The starting design was a 118-residue nanobody directed at a putative Se/S carrier protein-like domain-containing protein from Gammaproteobacteria.

Target sequence: MTEYLFLFHSTVGVIQTRKALQAAGMTFRVADIPRQLRGGCGLCVYLHCQPGEEERWVIPGHTESIYRLEQGDWHCVATFDAPAR

Starting nanobody: EVQLVESGGGLVQPGGSLRLSCAASDYPISTLAFGWYRQAPGKGREFVAAINRFGNTYYADSVKGRFTISRDNSKNTVYLQMNSLRAEDTAVYYCAAYKYGRSATSYWGQGTQVTVSS

Backbone model:
Amino acid sequence: MTEYLFLFHSTVGVIQTRKALQAAGMTFRVADIPRQLRGGCGLCVYLHCQPGEEERWVIPGHTESIYRLEQGDWHCVATFDAPAR
Amino acid sequence: EVQLVESGGGLVQPGGSLRLSCAASDYPISTLAFGWYRQAPGKGREFVAAINRFGNTYYADSVKGRFTISRDNSKNTVYLQMNSLRAEDTAVYYCAAYKYGRSATSYWGQGTQVTVSS
């Protein structure tokens, strides 16, 4: 099991991801974004799963980025642009 | 690299149906996730639906139950089946593809017009 942290373009992404994780019976936590990431306020989703399984929970257009916890530090493993106008 | 072409738009009466296609060329879609977006005149681009490479689907509340996103890797194409169309669904619909990885990489089609009017 590896810990992942999901960031979102907006609160809609948090809500949609929480719904999907709940429906699948996954263990997750919604919390404030750590200070060492973003530097601002907002909500993120923490998820424990096997490496590679985190991609299942990406929602194109809502997920902004994903970090993996490695030896006390968050390492970016995925990034997605916001929908351009 | 990945080039996307939308098709299937047109004029349809309220309550009607359309199926949009997003065909990818020269790149297999099996490793990509896709989203459909729409933009009405004078409005921002709105999320409609998404499908990841595992087949999990997500919908905006406004289209849930009426629209269905699907993928056919053998035809290298993603679809949006739109049923029970309403005037507020009128927009240019865009397909986007996303690679999973540390660098944000996305590809966009040119859009296809959907007009719902009586």
């Amino acid at each position: 099991m590896t810990e992942y942290l999901f960031l979102f373009h907006s609160t809609v992404g948090v809500i949609q991801t929480r719904k999907a994780l709940q429906a699948a019976g996954m263990t997750f936590r919604v919390a404030d974004i750590p200070r060492q990431l973003r530097g601002g306020c907002g909500l993120c989703v923490y998820l424990h799963c096997q490496p590679g399984e985190e991609e299942r929970w990406v929602i194109p257009g809502h997920t902004e980025s994903i970090y993996r916890l490695e030896q006390g530090d968050w390492h970016c493993v995925a990034t997605f642009d916001a929908p351009a106008r | 690299e990945v080039q996307l072409v939308e098709s299937g738009g047109g004029l349809v009466q309220p309550g009607g149906s359309l199926r949009l296609s997003c065909a990818a060329s020269d790149y297999p879609i099996s490793t990509l996730a896709f989203g459909w977006y729409r933009q009405a005149p004078g409005k921002g681009r709105e999320f409609v639906a998404a499908i990841n490479r595992f087949g999990n689907t997500y919908y905006a509340d406004s289209v849930k139950g009426r629209f269905t996103i699907s993928r056919d890797n053998s035809k290298n194409t993603v679809y949006l089946q739109m049923n029970s169309l309403r005037a507020e669904d009128t927009a240019v619909y865009y397909c986007a593809a996303y690679k999973y990885g540390r660098s944000a990489t996305s590809y966009w089609g040119q859009g296809t017009q959907v007009t719902v009017s009586s």

Numbering is sequential along each chain, and residues belong to the nanobody unless assigned to the target. All structures, and every gain, loss or neutral effect described, were estimated by computation rather than measured.

CDR3 lay along a target strand, with G101 and R102 hydrogen-bonded to target T79. Y100 hydrogen-bonded to target E54 and nestled among target E55, V58, I66, A78 and F80. In CDR2, N52 and Y58 bonded to the backbone of target R56, and R53 formed a salt bridge with target E55. A50 and Y98 rested against target P60, while framework residues Y37, R45, F47 and W108 met the target loops at 60–62 and 83–84.

Trial 1 introduced A33V, which was predicted to be damaging. Alanine had only grazed target P60, whereas valine pressed against it. Y98 gained contact with target F80, but the Y59 backbone lost its hydrogen bond to target Q16. The branched side chain may have shifted the nanobody, and the starting sequence remained the working design.

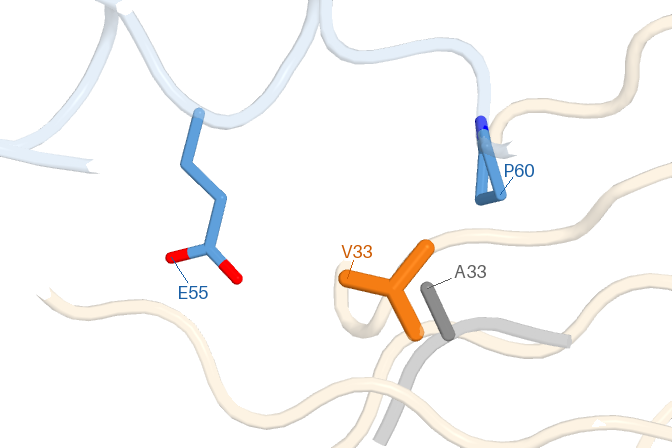
A33V beside target E55 and P60, with the old side chain gray, the new one orange and target residues blue. Throughout, dashed lines are the polar contacts of just the one model drawn; the text counts only contacts that most of the models share.

In trial 2, A50D, N56D, Y59E and K99Y together were predicted to be severely damaging. D56 gained a salt bridge with target R56, but E59 no longer reached target Q16, and Y37 lost its hydrogen bonds to the backbone of target P60 and G61. D50 placed a carboxylate against the nonpolar ring of target P60, a plausible cost, although no mutation was isolated.

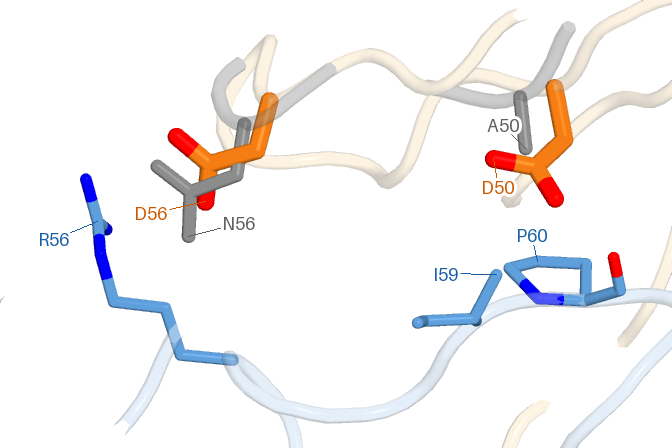
A50D and N56D with target R56, I59 and P60.

Trial 3 combined F54Y, K99T, Y100K and A104E, and the predicted effect was highly damaging. The nanobody could no longer be placed reliably. Lysine at 100 exchanged a broad aromatic ring for a flexible, charged chain at a largely hydrophobic site, and A104E put an acid where alanine had touched target D81. Either could have contributed.

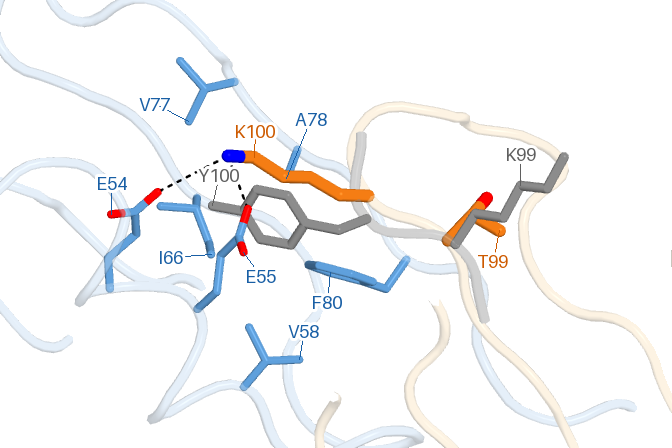
Y100K and K99T with target residues including V58, I66 and F80.

F34K, R53Y, Y100K and G101F, in trial 4, were predicted to be severely damaging. The binding geometry became uncertain. Besides replacing the Y100 ring, the set removed the charge that paired with target E55 and added bulk where the backbone met target T79.

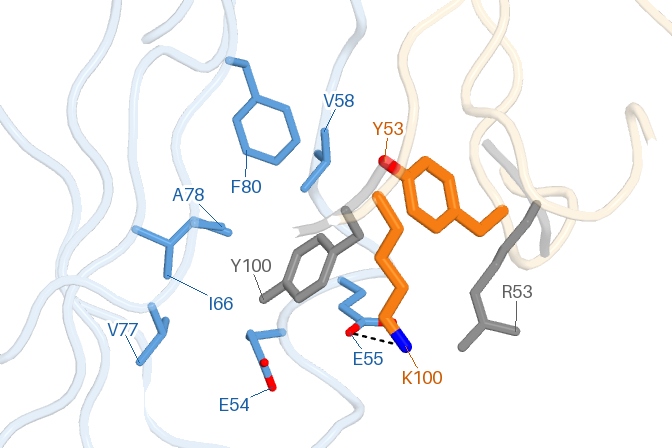
Y100K and R53Y with target residues including E54, E55 and F80.

For trial 5, R53K, Y58W, Y59H and Y100K were predicted to be very damaging. No dependable complex emerged. Position 53 stayed positive, but tryptophan at 58 lacked the hydroxyl available for bonding to target R56. Y100K was common to this and the two preceding sets, which made it a likely cause without proving it.

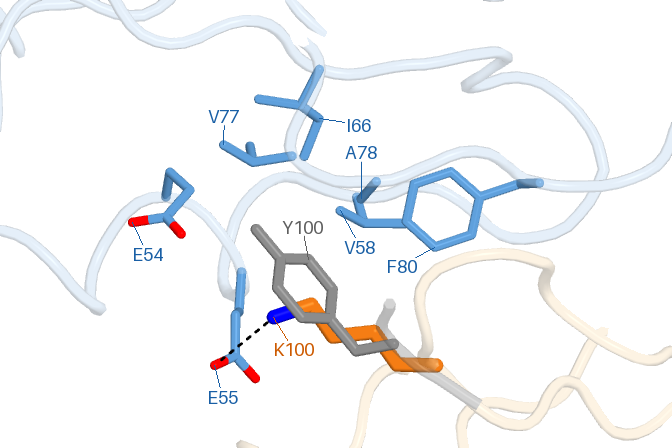
Y100K with target residues including V58, I66, A78 and F80.

Trial 6 made A50L, Y58S, S103F and S106V, a combination predicted to be strongly damaging. Its placement was unresolved. Leucine may have crowded target P60, which alanine already reached, while serine at 58 offered little surface to target I59. The serines at 103 and 106 had made only glancing contacts.

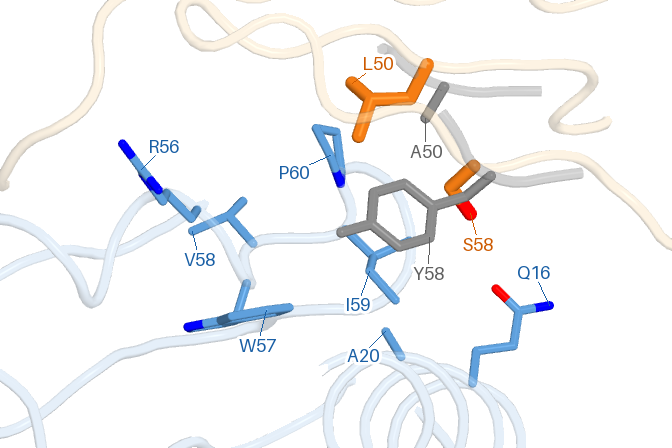
Y58S and A50L with target R56, I59, P60 and nearby residues.

N52F alone, in trial 7, was predicted to be severely damaging. Asparagine had hydrogen-bonded to the backbone of target R56, and with phenylalanine the model found no convincing arrangement. The ring cannot make that bond and may also have been too large.

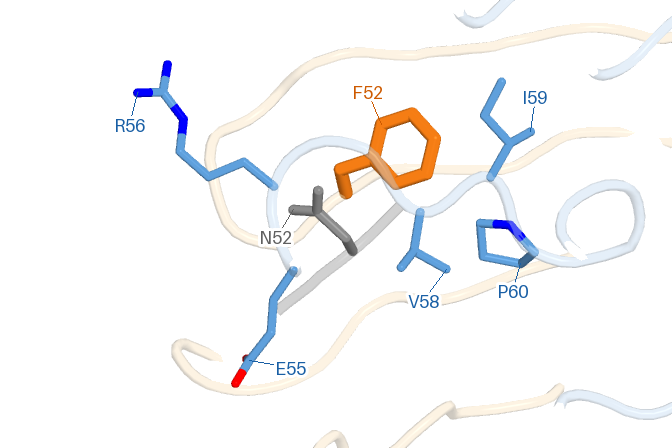
N52F with target E55, R56 and V58–P60.

Trial 8 brought together L32Y, G101S, R102P and A104P, which were predicted to be tolerated, with essentially no net change. Both backbone bonds to target T79 survived, and position 32 stayed out of contact. P102 lost contact with target C76 and P104 with target F80, while Y98 gained contact with the latter. The set was not adopted.

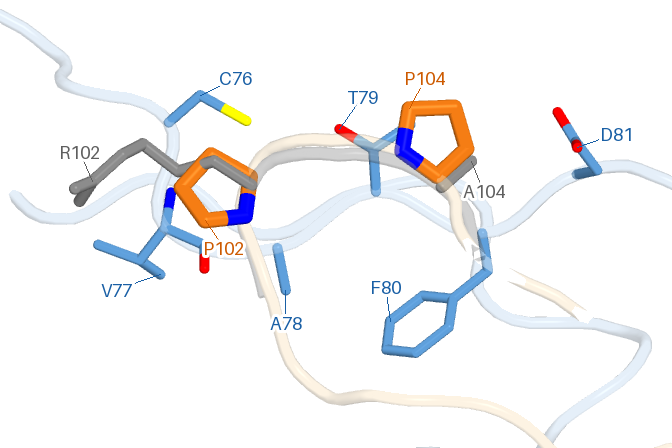
R102P and A104P along target C76–D81.

In trial 9, R102P by itself was predicted to be advantageous. Proline kept the contact with target V77 and the backbone bond to target T79, though not arginine's contact with target C76. Y98 reached target F80, and Y37 lost its bond to target P60. These contacts did not clearly explain the gain, but proline restricts backbone motion and may have held CDR3 in a suitable shape. The accompanying mutations in trial 8 had apparently offset this benefit. R102P entered the working design.

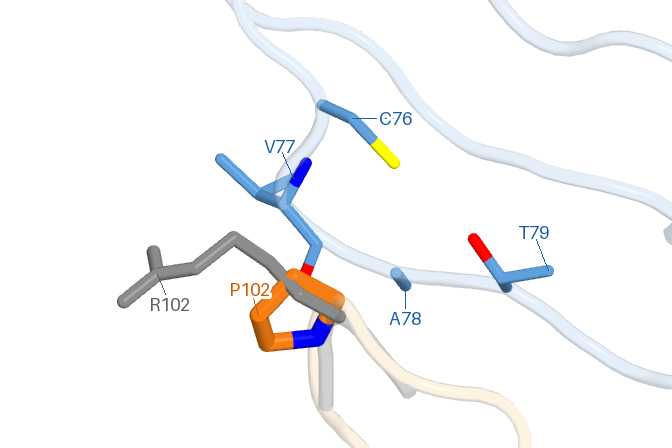
R102P beside target C76–T79.

Trial 10 joined F34R, Y58P and Y98N with the reversion P102R, and was predicted to be highly damaging. No trustworthy placement remained. Asparagine at 98 removed the ring lying against target P60 and F80, while the new arginine at 34 and proline at 58 could have disturbed the nanobody's own fold.

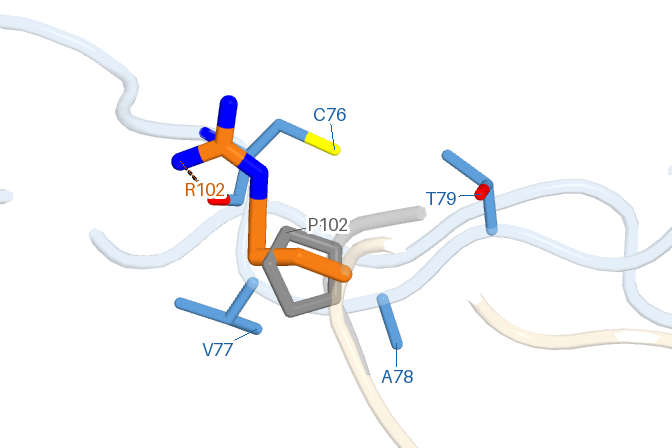
P102R beside target C76–T79.

The mutations of trial 11, Y59R, Y98W, Y100N and G101A, were predicted to be severely damaging. The complex was again poorly defined. Asparagine could not have covered the hydrophobic surface under Y100, and tryptophan may have fitted badly between target P60 and F80, but their effects were not separable.

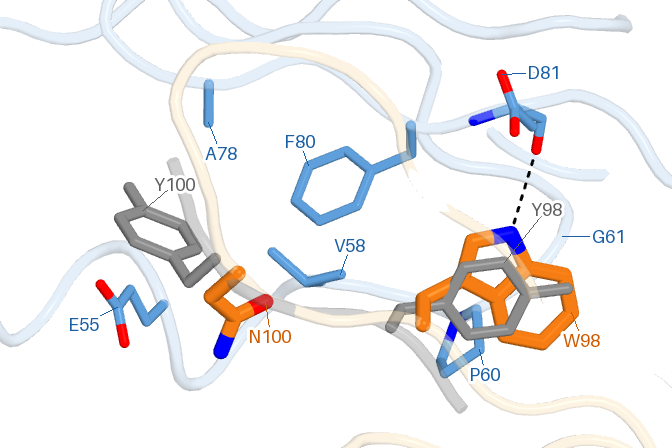
Y100N and Y98W with target residues including V58, P60 and F80.

Trial 12 tested G101S, which was predicted to be tolerated, making no appreciable difference. Serine kept glycine's bond to target T79, as expected for an interaction between main chains. The working design was unchanged.

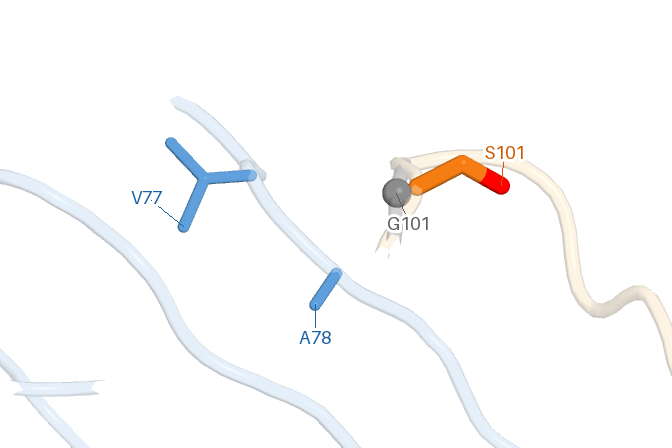
G101S beside target V77 and A78.

L32F, G55D, Y58N and G101S, in trial 13, were predicted to be advantageous. N58 kept tyrosine's contact with target I59 and added a hydrogen bond to target Q16. N52 gained a bond to the backbone of target V58, while A104 lost contact with target F80. Positions 32 and 55 made no lasting contact and G101S had been neutral alone, so Y58N was a plausible but unproven source of the gain. All four were carried forward.

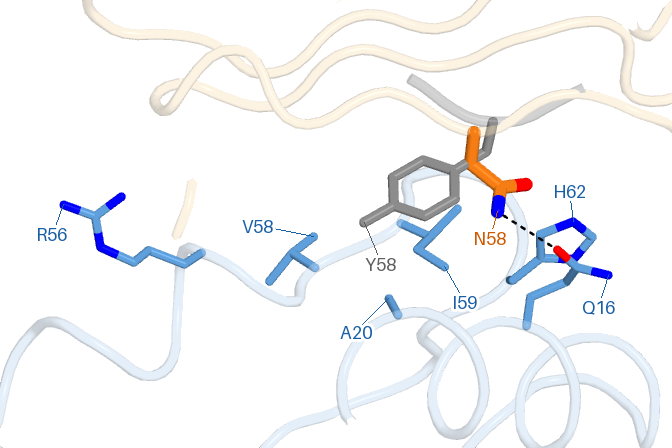
Y58N with target Q16, I59 and nearby residues.

Trial 14 introduced A33N, F54Y, S101Y and S103G, with a strongly damaging predicted result. The nanobody's position became uncertain. A polar amide may have suited target P60 poorly, and tyrosine at 101 may have obstructed the close approach to target T79.

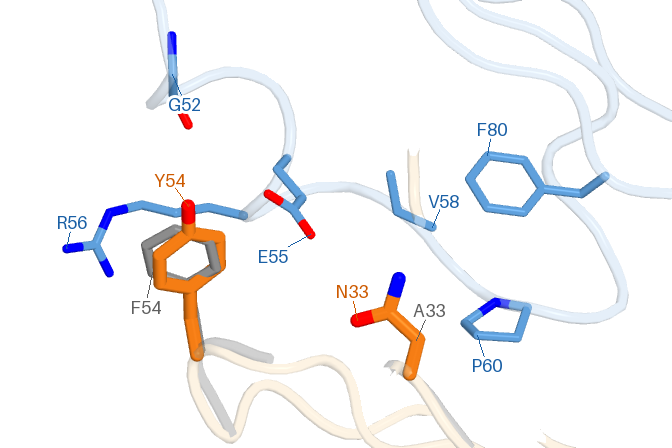
F54Y and A33N laid onto the earlier design's pose, with target residues including E55, R56 and P60.

In trial 15, R53I, Y98H, S101M and A104D were predicted to be very damaging. No reliable complex was obtained. Isoleucine could not form the salt bridge with target E55, histidine offered a smaller, more polar ring to target P60 and F80, and aspartate added charge beside target T79. No single cause could be assigned.

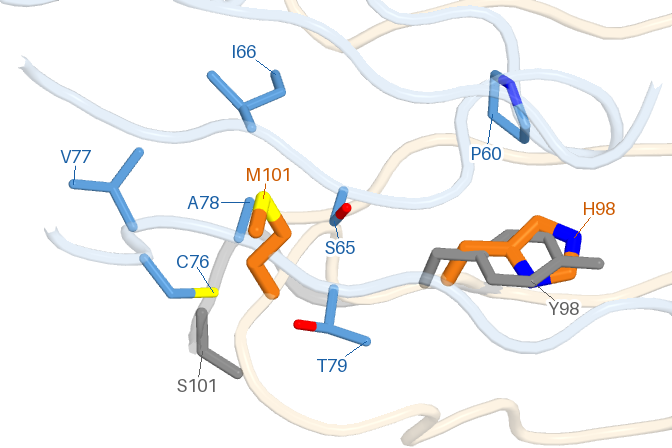
S101M and Y98H laid onto the earlier design's pose, with target residues including P60 and C76–T79.

N52G, the mutation in trial 16, was predicted to be severely damaging. Glycine lost asparagine's bonds to the backbone of target R56 and V58, and N58 lost its bond to target Q16. Since both glycine and phenylalanine fared badly here, the amide's hydrogen bonding probably mattered, beyond any effect of size.

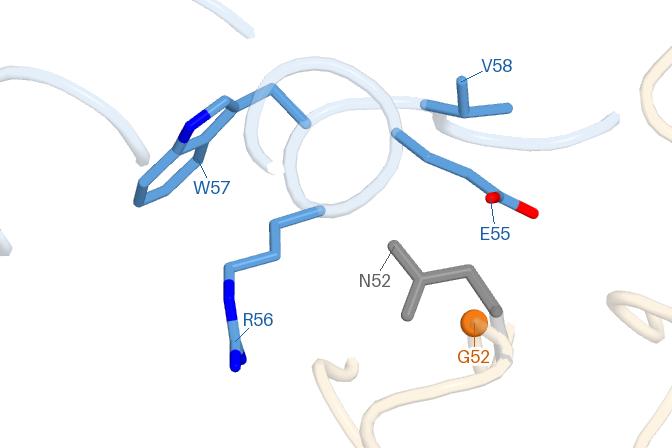
N52G beside target E55–V58.

Trial 17 made T105P, which was predicted to be highly damaging. Threonine had only brushed target T79, yet the variant could not be positioned with confidence. Contacts did not explain this, although proline may have forced an unsuitable bend in CDR3.

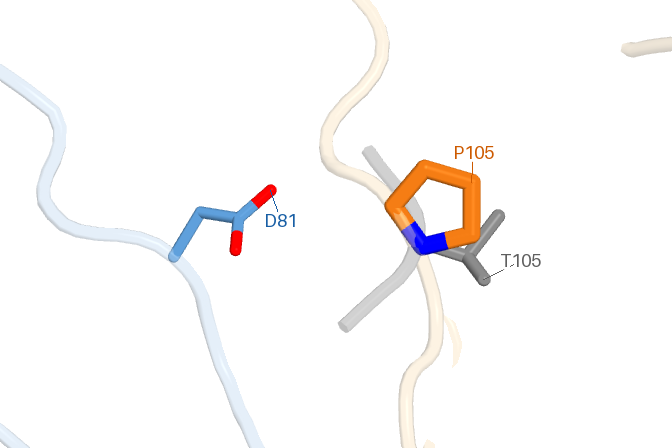
T105P near target D81.

The best design overall came from trial 13 and carried L32F, G55D, Y58N, G101S and R102P. It was predicted to improve on the start, and its interface was modelled with confidence.

Final nanobody: EVQLVESGGGLVQPGGSLRLSCAASDYPISTFAFGWYRQAPGKGREFVAAINRFDNTNYADSVKGRFTISRDNSKNTVYLQMNSLRAEDTAVYYCAAYKYSPSATSYWGQGTQVTVSS

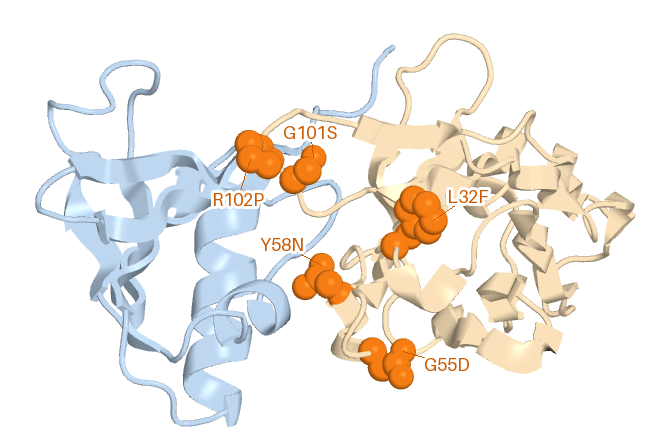
The final complex, with the target pale blue, the nanobody pale orange and side chains differing from the start shown as orange spheres.

The predictions favored a binder that hydrogen-bonded to exposed target backbone and covered the adjacent hydrophobic surface. Single mutations gave the clearest support to asparagine at 52, facing target R56 and V58, to proline at 102, beside target V77 and T79, and to alanine over valine at 33, against target P60. Position 101 accepted glycine or serine for main-chain pairing with target T79.

Less direct evidence favored tyrosine at 100 over target V58, I66, A78 and F80, tyrosine at 98 against target P60 and F80, arginine at 53 opposite target E55, alanine at 50, and asparagine at 58 near target Q16. Framework residues Y37, F47 and W108 completed the interface but were never varied. The predictions argued against replacing N52 or placing proline at 105 and, from combined mutations only, against removing the Y100 ring, adding bulk at 101, or placing acids at 50 or 104.